User: The target is a DUF6894 domain-containing protein from the Rhizobium/Agrobacterium group, and the binder is an antibody Fv.

Target: MPKFYFQLLDRDGVGATETGYEFETIEAAKAEARRVLAEMAAEGLPAAPLNMLSVELFDESRRPLAEIRLILEEIAK

Starting design: VH: EVQLVESGGGLVQPGGSLRLSCSASGFSFSDYKMHWVRQVPGKGLVWISFTSDDGSETAYADSVRGRFIISRDNAKNTLYLEMNNLRGEDTAVYYCARAAQGLVDWGQGTLVTVSS VL: DIQLTQSPDSLAVSLGERATINCKSSQSVLGEHGILIKLNWYQQRPGQPPRLLIHWGSIRYSGVPDRFSGSGFGTDFTLTITSLQAEDVAIYYCQQTKTFPRTFGQGTKLEIK

A model of the two together, with the target as the first chain:
Amino acid sequence: MPKFYFQLLDRDGVGATETGYEFETIEAAKAEARRVLAEMAAEGLPAAPLNMLSVELFDESRRPLAEIRLILEEIAK
Amino acid sequence: EVQLVESGGGLVQPGGSLRLSCSASGFSFSDYKMHWVRQVPGKGLVWISFTSDDGSETAYADSVRGRFIISRDNAKNTLYLEMNNLRGEDTAVYYCARAAQGLVDWGQGTLVTVSS
Amino acid sequence: DIQLTQSPDSLAVSLGERATINCKSSQSVLGEHGILIKLNWYQQRPGQPPRLLIHWGSIRYSGVPDRFSGSGFGTDFTLTITSLQAEDVAIYYCQQTKTFPRTFGQGTKLEIK
Repeated sequence: MPKFYFQLLDRDGVGATETGYEFETIEAAKAEARRVLAEMAAEGLPAAPLNMLSVELFDESRRPLAEIRLILEEIAK
Repeated sequence: EVQLVESGGGLVQPGGSLRLSCSASGFSFSDYKMHWVRQVPGKGLVWISFTSDDGSETAYADSVRGRFIISRDNAKNTLYLEMNNLRGEDTAVYYCARAAQGLVDWGQGTLVTVSS
Repeated sequence: DIQLTQSPDSLAVSLGERATINCKSSQSVLGEHGILIKLNWYQQRPGQPPRLLIHWGSIRYSGVPDRFSGSGFGTDFTLTITSLQAEDVAIYYCQQTKTFPRTFGQGTKLEIK
């Protein structure tokens, strides 16, 4: 099965997993990345200055494949 | 600039009570979970309690459950720790801390001494 | 409850050298999906409150120099400080956020040799 690496980003910085994770497809890895974003948001919503949390996926050669972002906006009415 | 300022510490006899306050400024207080952490002078950090951003969820260390009550007043940007039935082992510096991904801001602490 | 054990309890390292501090948890501190590492590192300089260095195992907090790095997986974690400087004299704590109660390691005192 293909192996993927996850890079996590929040307002404070970036950190990548040392361990690769096996998924049947990139779509399965992206689905897991969305669940990881939800778990990150449960610990704390995106905050200034970025107002963003993200998970970036890399292949076994550490090449970037996709980045999935969670962005918080407050729109005054 | 984020500031957390604890107050209400002091000398109290065993069995007594104190209420600690933590005044917050420089951030939107109601958006953040808050914690209390204590440290016996010369010893390590011990987590005490947590409250969610709206105060609806709380958690306590076993050593203080039933004796300590965490609360917050978001209108006053203030976190509280009501400490009842105090024991000698509760002697420590008490810190309030703002939680995000980790305890990102800490106050300077307030000393509580429980002694006869 | 998850217990965290740090090693060593203290160490002395020469200026400019590398310091390595270990933290071992009694249970996995991986998040629900096995990817988030729910382990933080804090620095406490003499006479000061603690300061967050690292969260989720390896993410440096804003303003923390890149000579600080966190690594590890599951139950075995390491804080590495390269190019040690005088201001790095402090006590270092790991903390798990996997479960309540939150718990800290006992601390590791770092001194200049």

How does this design sit?

Reply: All structures and outcomes here come from computation, with nothing measured experimentally. Numbering runs sequentially along each chain; binder residues carry VH or VL, and bare residues are the target's.

VL makes most of the contact. Its CDR-L1 lies along the helix from E32 to E43, while CDR-L2 reaches the strands and loop between L8 and G15. VH touches the backbone at A42 and G44, near the helix's end.

User: What does L to N at position 36 of VL do?

Reply: By the model, this variant is far less likely to bind. VL L36 rests against V36, E39 and M40 on the helix, whereas asparagine yields no reliable pose. A small polar amide probably suits this largely greasy patch poorly.

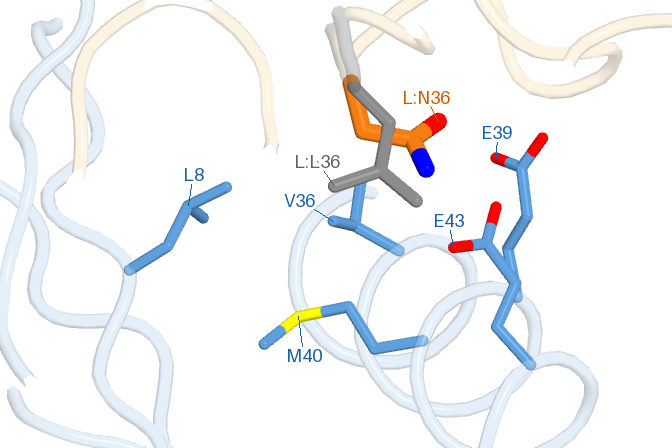
VL L to N at position 36, overlaid on the parent pose near V36, E39 and M40, with the old side chain gray, the new orange and target residues blue. The close-ups each come from a single predicted structure, whose polar contacts are dashed; the text follows the consensus of the predictions, so the two can differ.

User: And Q to R at position 101 of VH?

Reply: Binding becomes more likely in the model, making this the parent sequence. In CDR-H3, arginine keeps glutamine's hydrogen bond to the G44 backbone, lies against D10 and E43, and forms a salt bridge with D10. A long, positive side chain seems to suit these acidic surroundings.

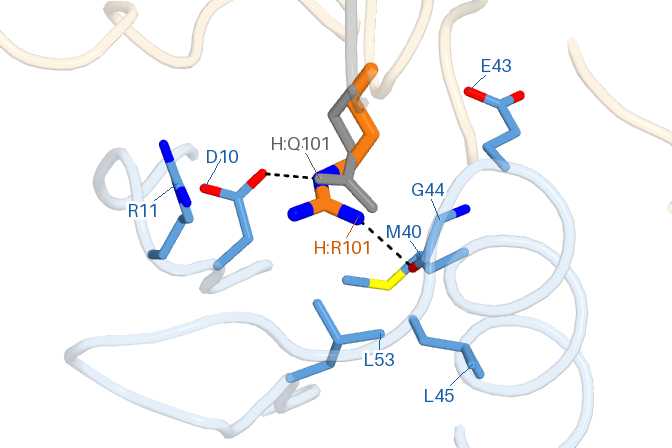
VH Q to R at position 101, with D10, E43 and G44.

User: What about I to M at position 35 of VL?

Reply: The model rates it less likely to bind. Both side chains touch F6, Y21 and V36, so the contacts don't explain the drop. Flexible methionine may fill this hydrophobic site less snugly.

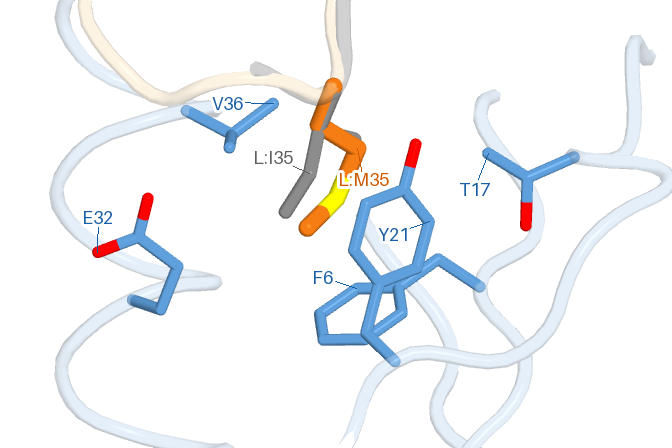
VL I to M at position 35, with F6, Y21 and V36.

User: Suppose VL takes I to S at position 59 and Y to E at position 61?

Reply: Predicted binding is far less likely. VL I59 covers D12 through G15 and VL Y61 leans on D12, but the variant has no dependable pose. Lost hydrophobic bulk or a negative charge beside D12 could be responsible.

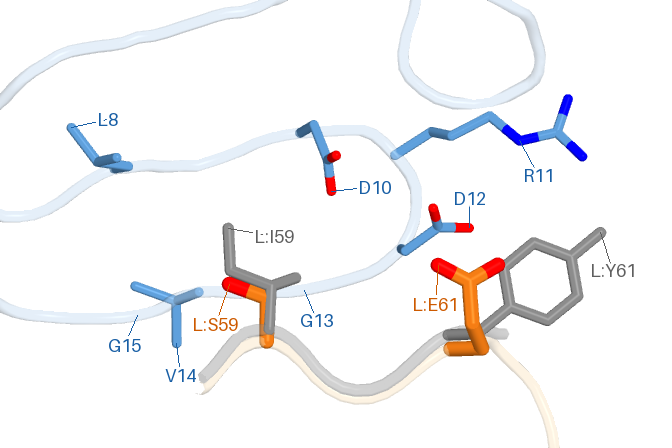
VL I to S at position 59 and Y to E at position 61, overlaid on the parent pose near D12 through G15.

User: How does L to I at position 36 of VL fare?

Reply: It is less likely to bind, by the model. Isoleucine keeps E39 but trades M40 for L8 and V36. The pose shifts, gaining VH contacts with R11 while losing hydrogen bonds to G44, E32 and D10. Side-chain shape apparently matters alongside hydrophobicity.

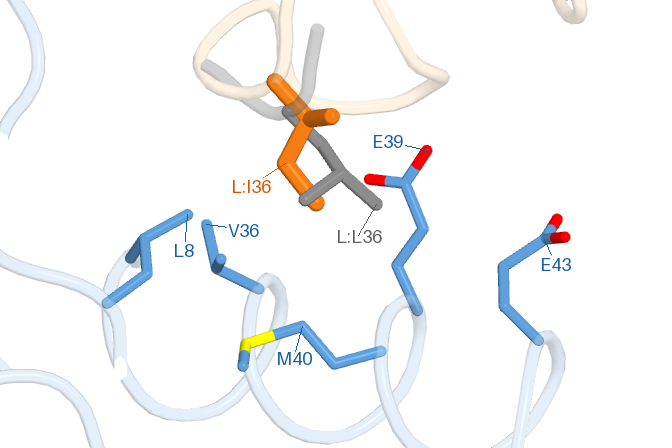
VL L to I at position 36, with L8, V36, E39 and M40.

User: What if VL has L to V at position 36, K to R at position 38 and S to A at position 62?

Reply: The model makes binding far less likely. VL R38 keeps lysine's salt bridges to E39 and E43, but VL V36 misses M40, and VL A62 loses a faint touch on D12. The pose moves again, and no mutation can be blamed individually.

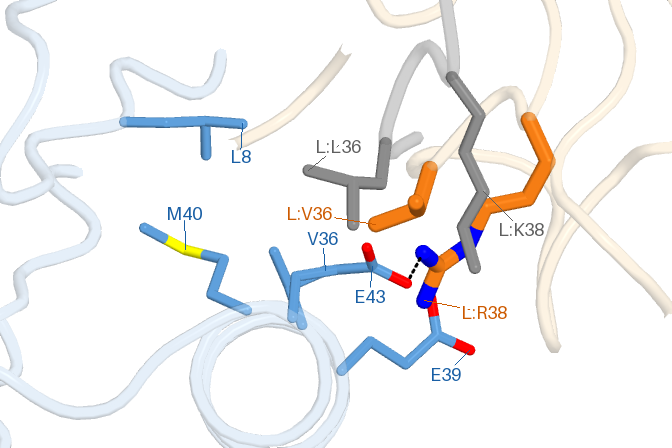
VL L to V at position 36 and K to R at position 38, with M40, E39 and E43.

User: And R to S at position 101 of VH, with R to Y at position 60 of VL?

Reply: This pair is less likely to bind, the model says. Serine hydrogen-bonds to D12 but gives up the D10 salt bridge and the G44 bond. Either residue at VL 60 only grazes D12 and G13, so losing VH R101 is the likelier cause.

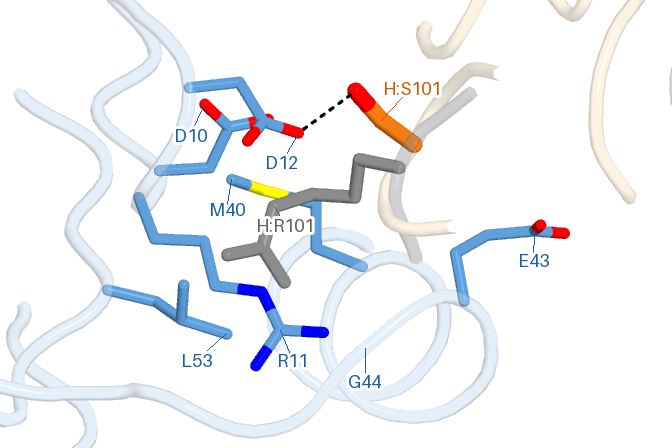
VH R to S at position 101, with D10, D12 and G44.

User: How about S to T at position 28 and A to V at position 100 of VH, plus S to L at position 58 of VL?

Reply: Together they are more likely to bind in the model, and all enter the parent sequence. VL L58 settles against G15 and T17, where serine only skimmed the strand, and VL S62 gains a hydrogen bond to D12. Neither new VH residue holds a steady contact. Leucine may usefully cover the exposed strand, but its contribution isn't isolated.

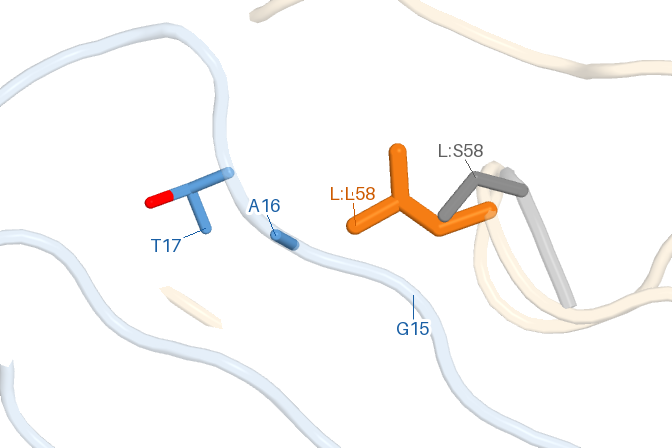
VL S to L at position 58, with G15, A16 and T17.

User: What follows from G to N at position 34 and I to N at position 35 of VL?

Reply: The variant is far less likely to bind, as modelled. The VL G34 backbone hydrogen-bonds to Y21, and VL I35 sits in the neighbouring hydrophobic site; the asparagines give no trustworthy pose. They may distort the loop, bury a polar group, or both.

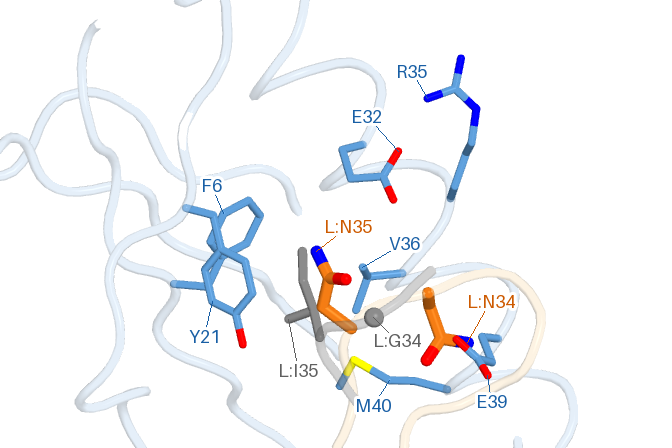
VL G to N at position 34 and I to N at position 35, overlaid on the parent pose near F6, Y21 and V36.

User: And V to A at position 100 of VH, with I to L at position 59 of VL?

Reply: The model finds binding less likely. Leucine keeps L8 and G13 but exchanges D10 and D12 for L9, V14 and G15. Alanine only brushes R11 and D12, and VH R101 loses its packing against E43. Either mutation could contribute.

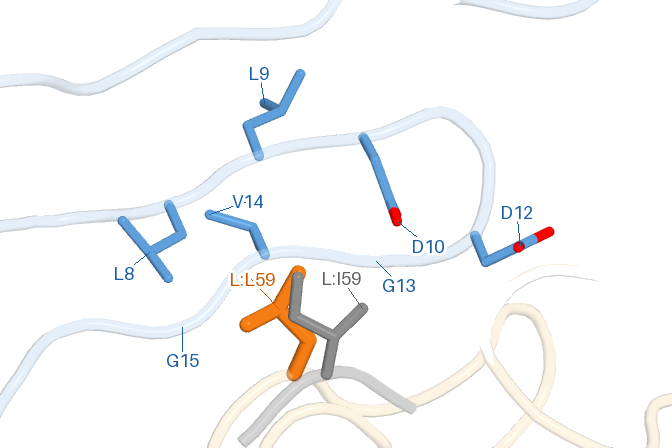
VL I to L at position 59, with L8 and the stretch from L9 to G15.

User: What does H to R at position 55 of VL do?

Reply: It leaves the design less likely to bind, by the model. This framework histidine hydrogen-bonds to D10 and touches D12. Arginine makes a salt bridge with D10, but VL W56, VL L58 and VL I59 each lose contact with part of the target. Its length may disturb their fit.

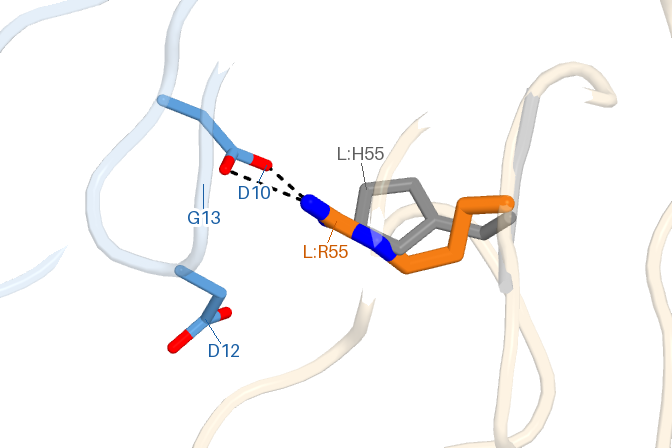
VL H to R at position 55, with D10, D12 and G13.

User: And V to P at position 104 of VH?

Reply: The model rates this more likely to bind, and it becomes the parent sequence. Neither residue steadily touches the target, so contacts offer no explanation. Proline might stiffen CDR-H3.

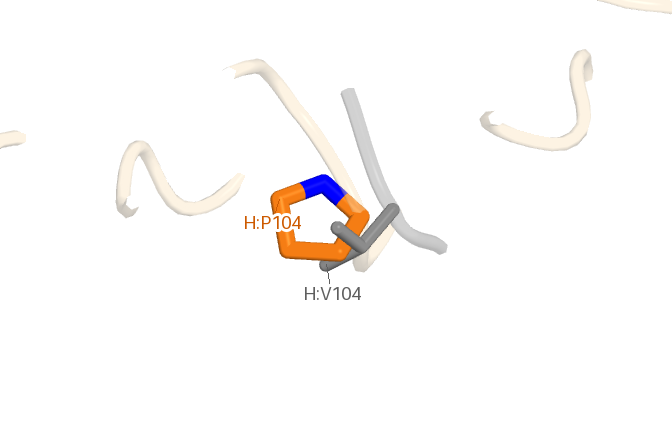
VH V to P at position 104, with no target residue near enough to draw.

User: Suppose VL takes L to T at position 36, I to P at position 59 and S to T at position 62?

Reply: Binding is far less likely, according to the model. VL T36 hydrogen-bonds to E39 but leaves M40, VL P59 loses L8 and only skims the loop, and VL T62 drops serine's bonds to D12. Both VL contact regions are disturbed, so the blame can't be divided.

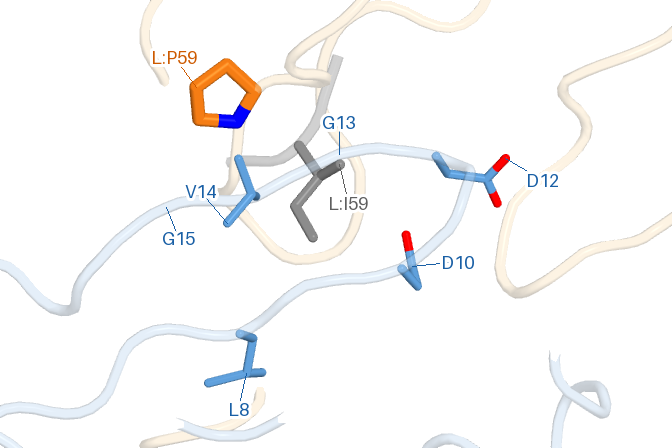
VL I to P at position 59, with L8, D12, G13 and V14.

User: What about K to H at position 38 and W to N at position 56 of VL?

Reply: By the model, the pair is far less likely to bind. Histidine hydrogen-bonds to E43 but lacks lysine's salt bridges. Tryptophan spans D10, M40 and E43, whereas asparagine makes no lasting contact. Lost charge and lost bulk plausibly both matter.

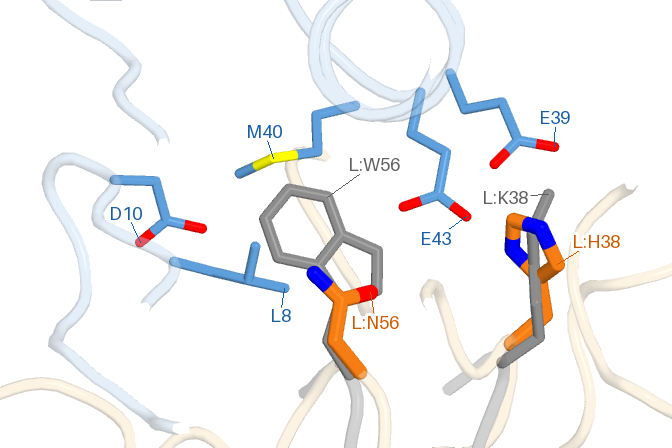
VL K to H at position 38 and W to N at position 56, with D10, E39, M40 and E43.

User: And V to A at position 100 of VH alone?

Reply: That is less likely to bind in the model. Both residues merely graze E43, but with alanine VH R101 stops packing against G44, and VL K38 against E43. Valine probably helps indirectly, by positioning its neighbours.

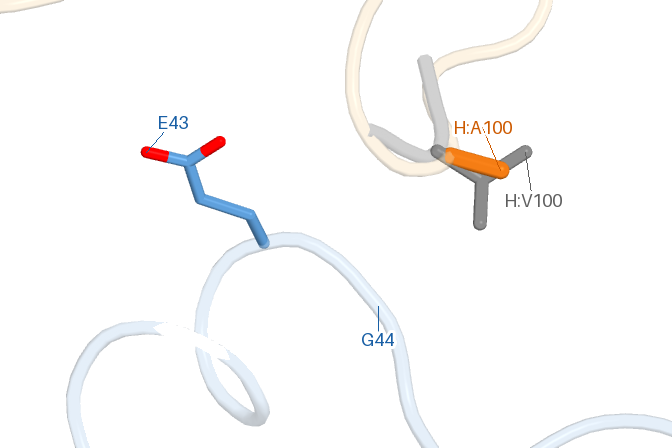
VH V to A at position 100, with E43 and G44.

User: How about V to M at position 100 of VH, with I to M at position 35 and S-position leucine changed too, L to H at position 58, both in VL?

Reply: The model puts this as far less likely to bind. VH M100 reaches R11, and the new VL residues keep their predecessors' partners, but packing elsewhere against E43, D12 and T19 is lost. VL M35 was already unfavorable alone; the others' shares are unknown.

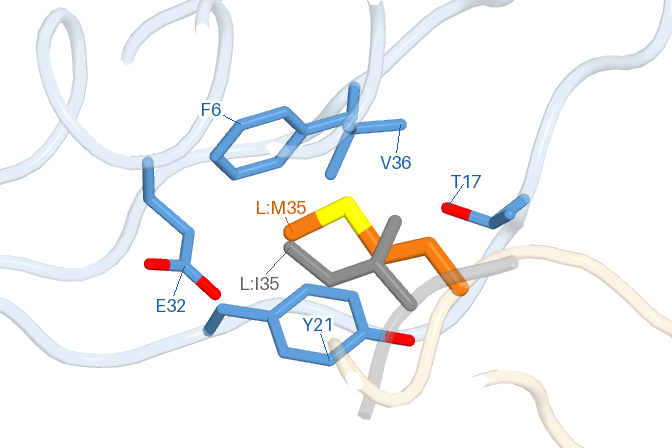
VL I to M at position 35, with F6, Y21 and V36.

User: And H to F at position 33 with Y to H at position 61 of VL?

Reply: This variant is more likely to bind, by the model, and both mutations are kept. Phenylalanine still lies against E32 and R35, though without histidine's hydrogen bond, and VL H61 touches D12 more lightly than tyrosine. The contacts don't explain the gain; a nonpolar ring may suit those side chains' carbon stems.

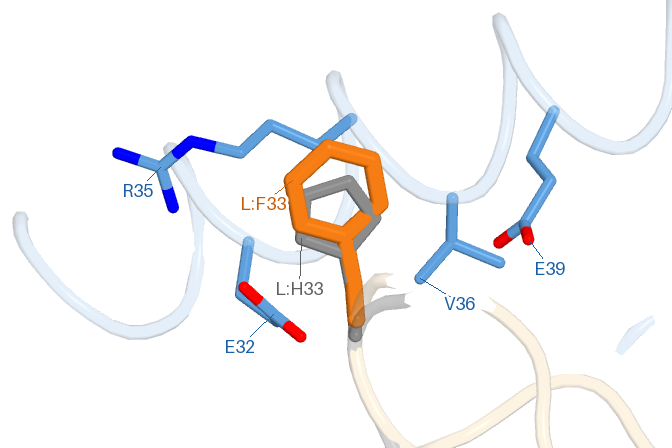
VL H to F at position 33, with E32 and R35.

User: Which design comes out best, and what does this target want?

Reply: That latest variant is best, with a confidently modelled interface, and is predicted to be far more likely to bind than the start. It carries VH T28, V100, R101 and P104, and VL F33, L58 and H61.

Final design: VH: EVQLVESGGGLVQPGGSLRLSCSASGFTFSDYKMHWVRQVPGKGLVWISFTSDDGSETAYADSVRGRFIISRDNAKNTLYLEMNNLRGEDTAVYYCARAVRGLPDWGQGTLVTVSS VL: DIQLTQSPDSLAVSLGERATINCKSSQSVLGEFGILIKLNWYQQRPGQPPRLLIHWGLIRHSGVPDRFSGSGFGTDFTLTITSLQAEDVAIYYCQQTKTFPRTFGQGTKLEIK

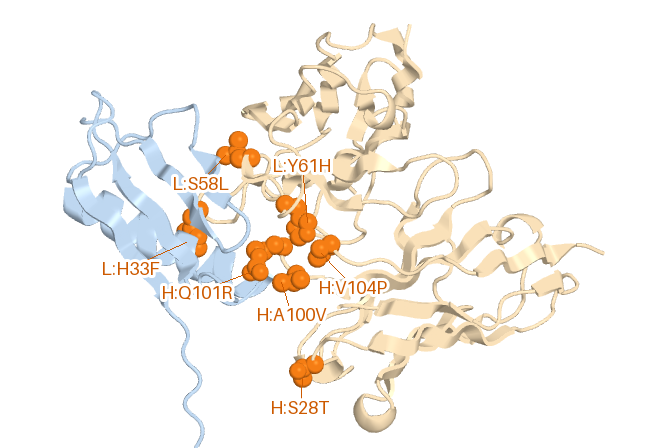
The whole final complex, target pale blue and binder pale orange, with side chains that differ from the start as orange spheres.

The predictions favor closely fitted hydrophobic side chains: VL I35 against F6, Y21 and V36, VL L36 against M40, VL W56 across M40 and E43, and VL I59 over L8 and the D12 loop. They favor positive charge at VH R101 for D10 and at VL K38 for E39 and E43, with compact hydrogen-bonding residues at VL H55 and VL S62. VH V100 and VH P104 seem to help indirectly.

They disfavor small polar residues at the hydrophobic positions, even conservative swaps at VL 35 and 36, and a salt bridge that costs neighbouring contacts, as with VL R55.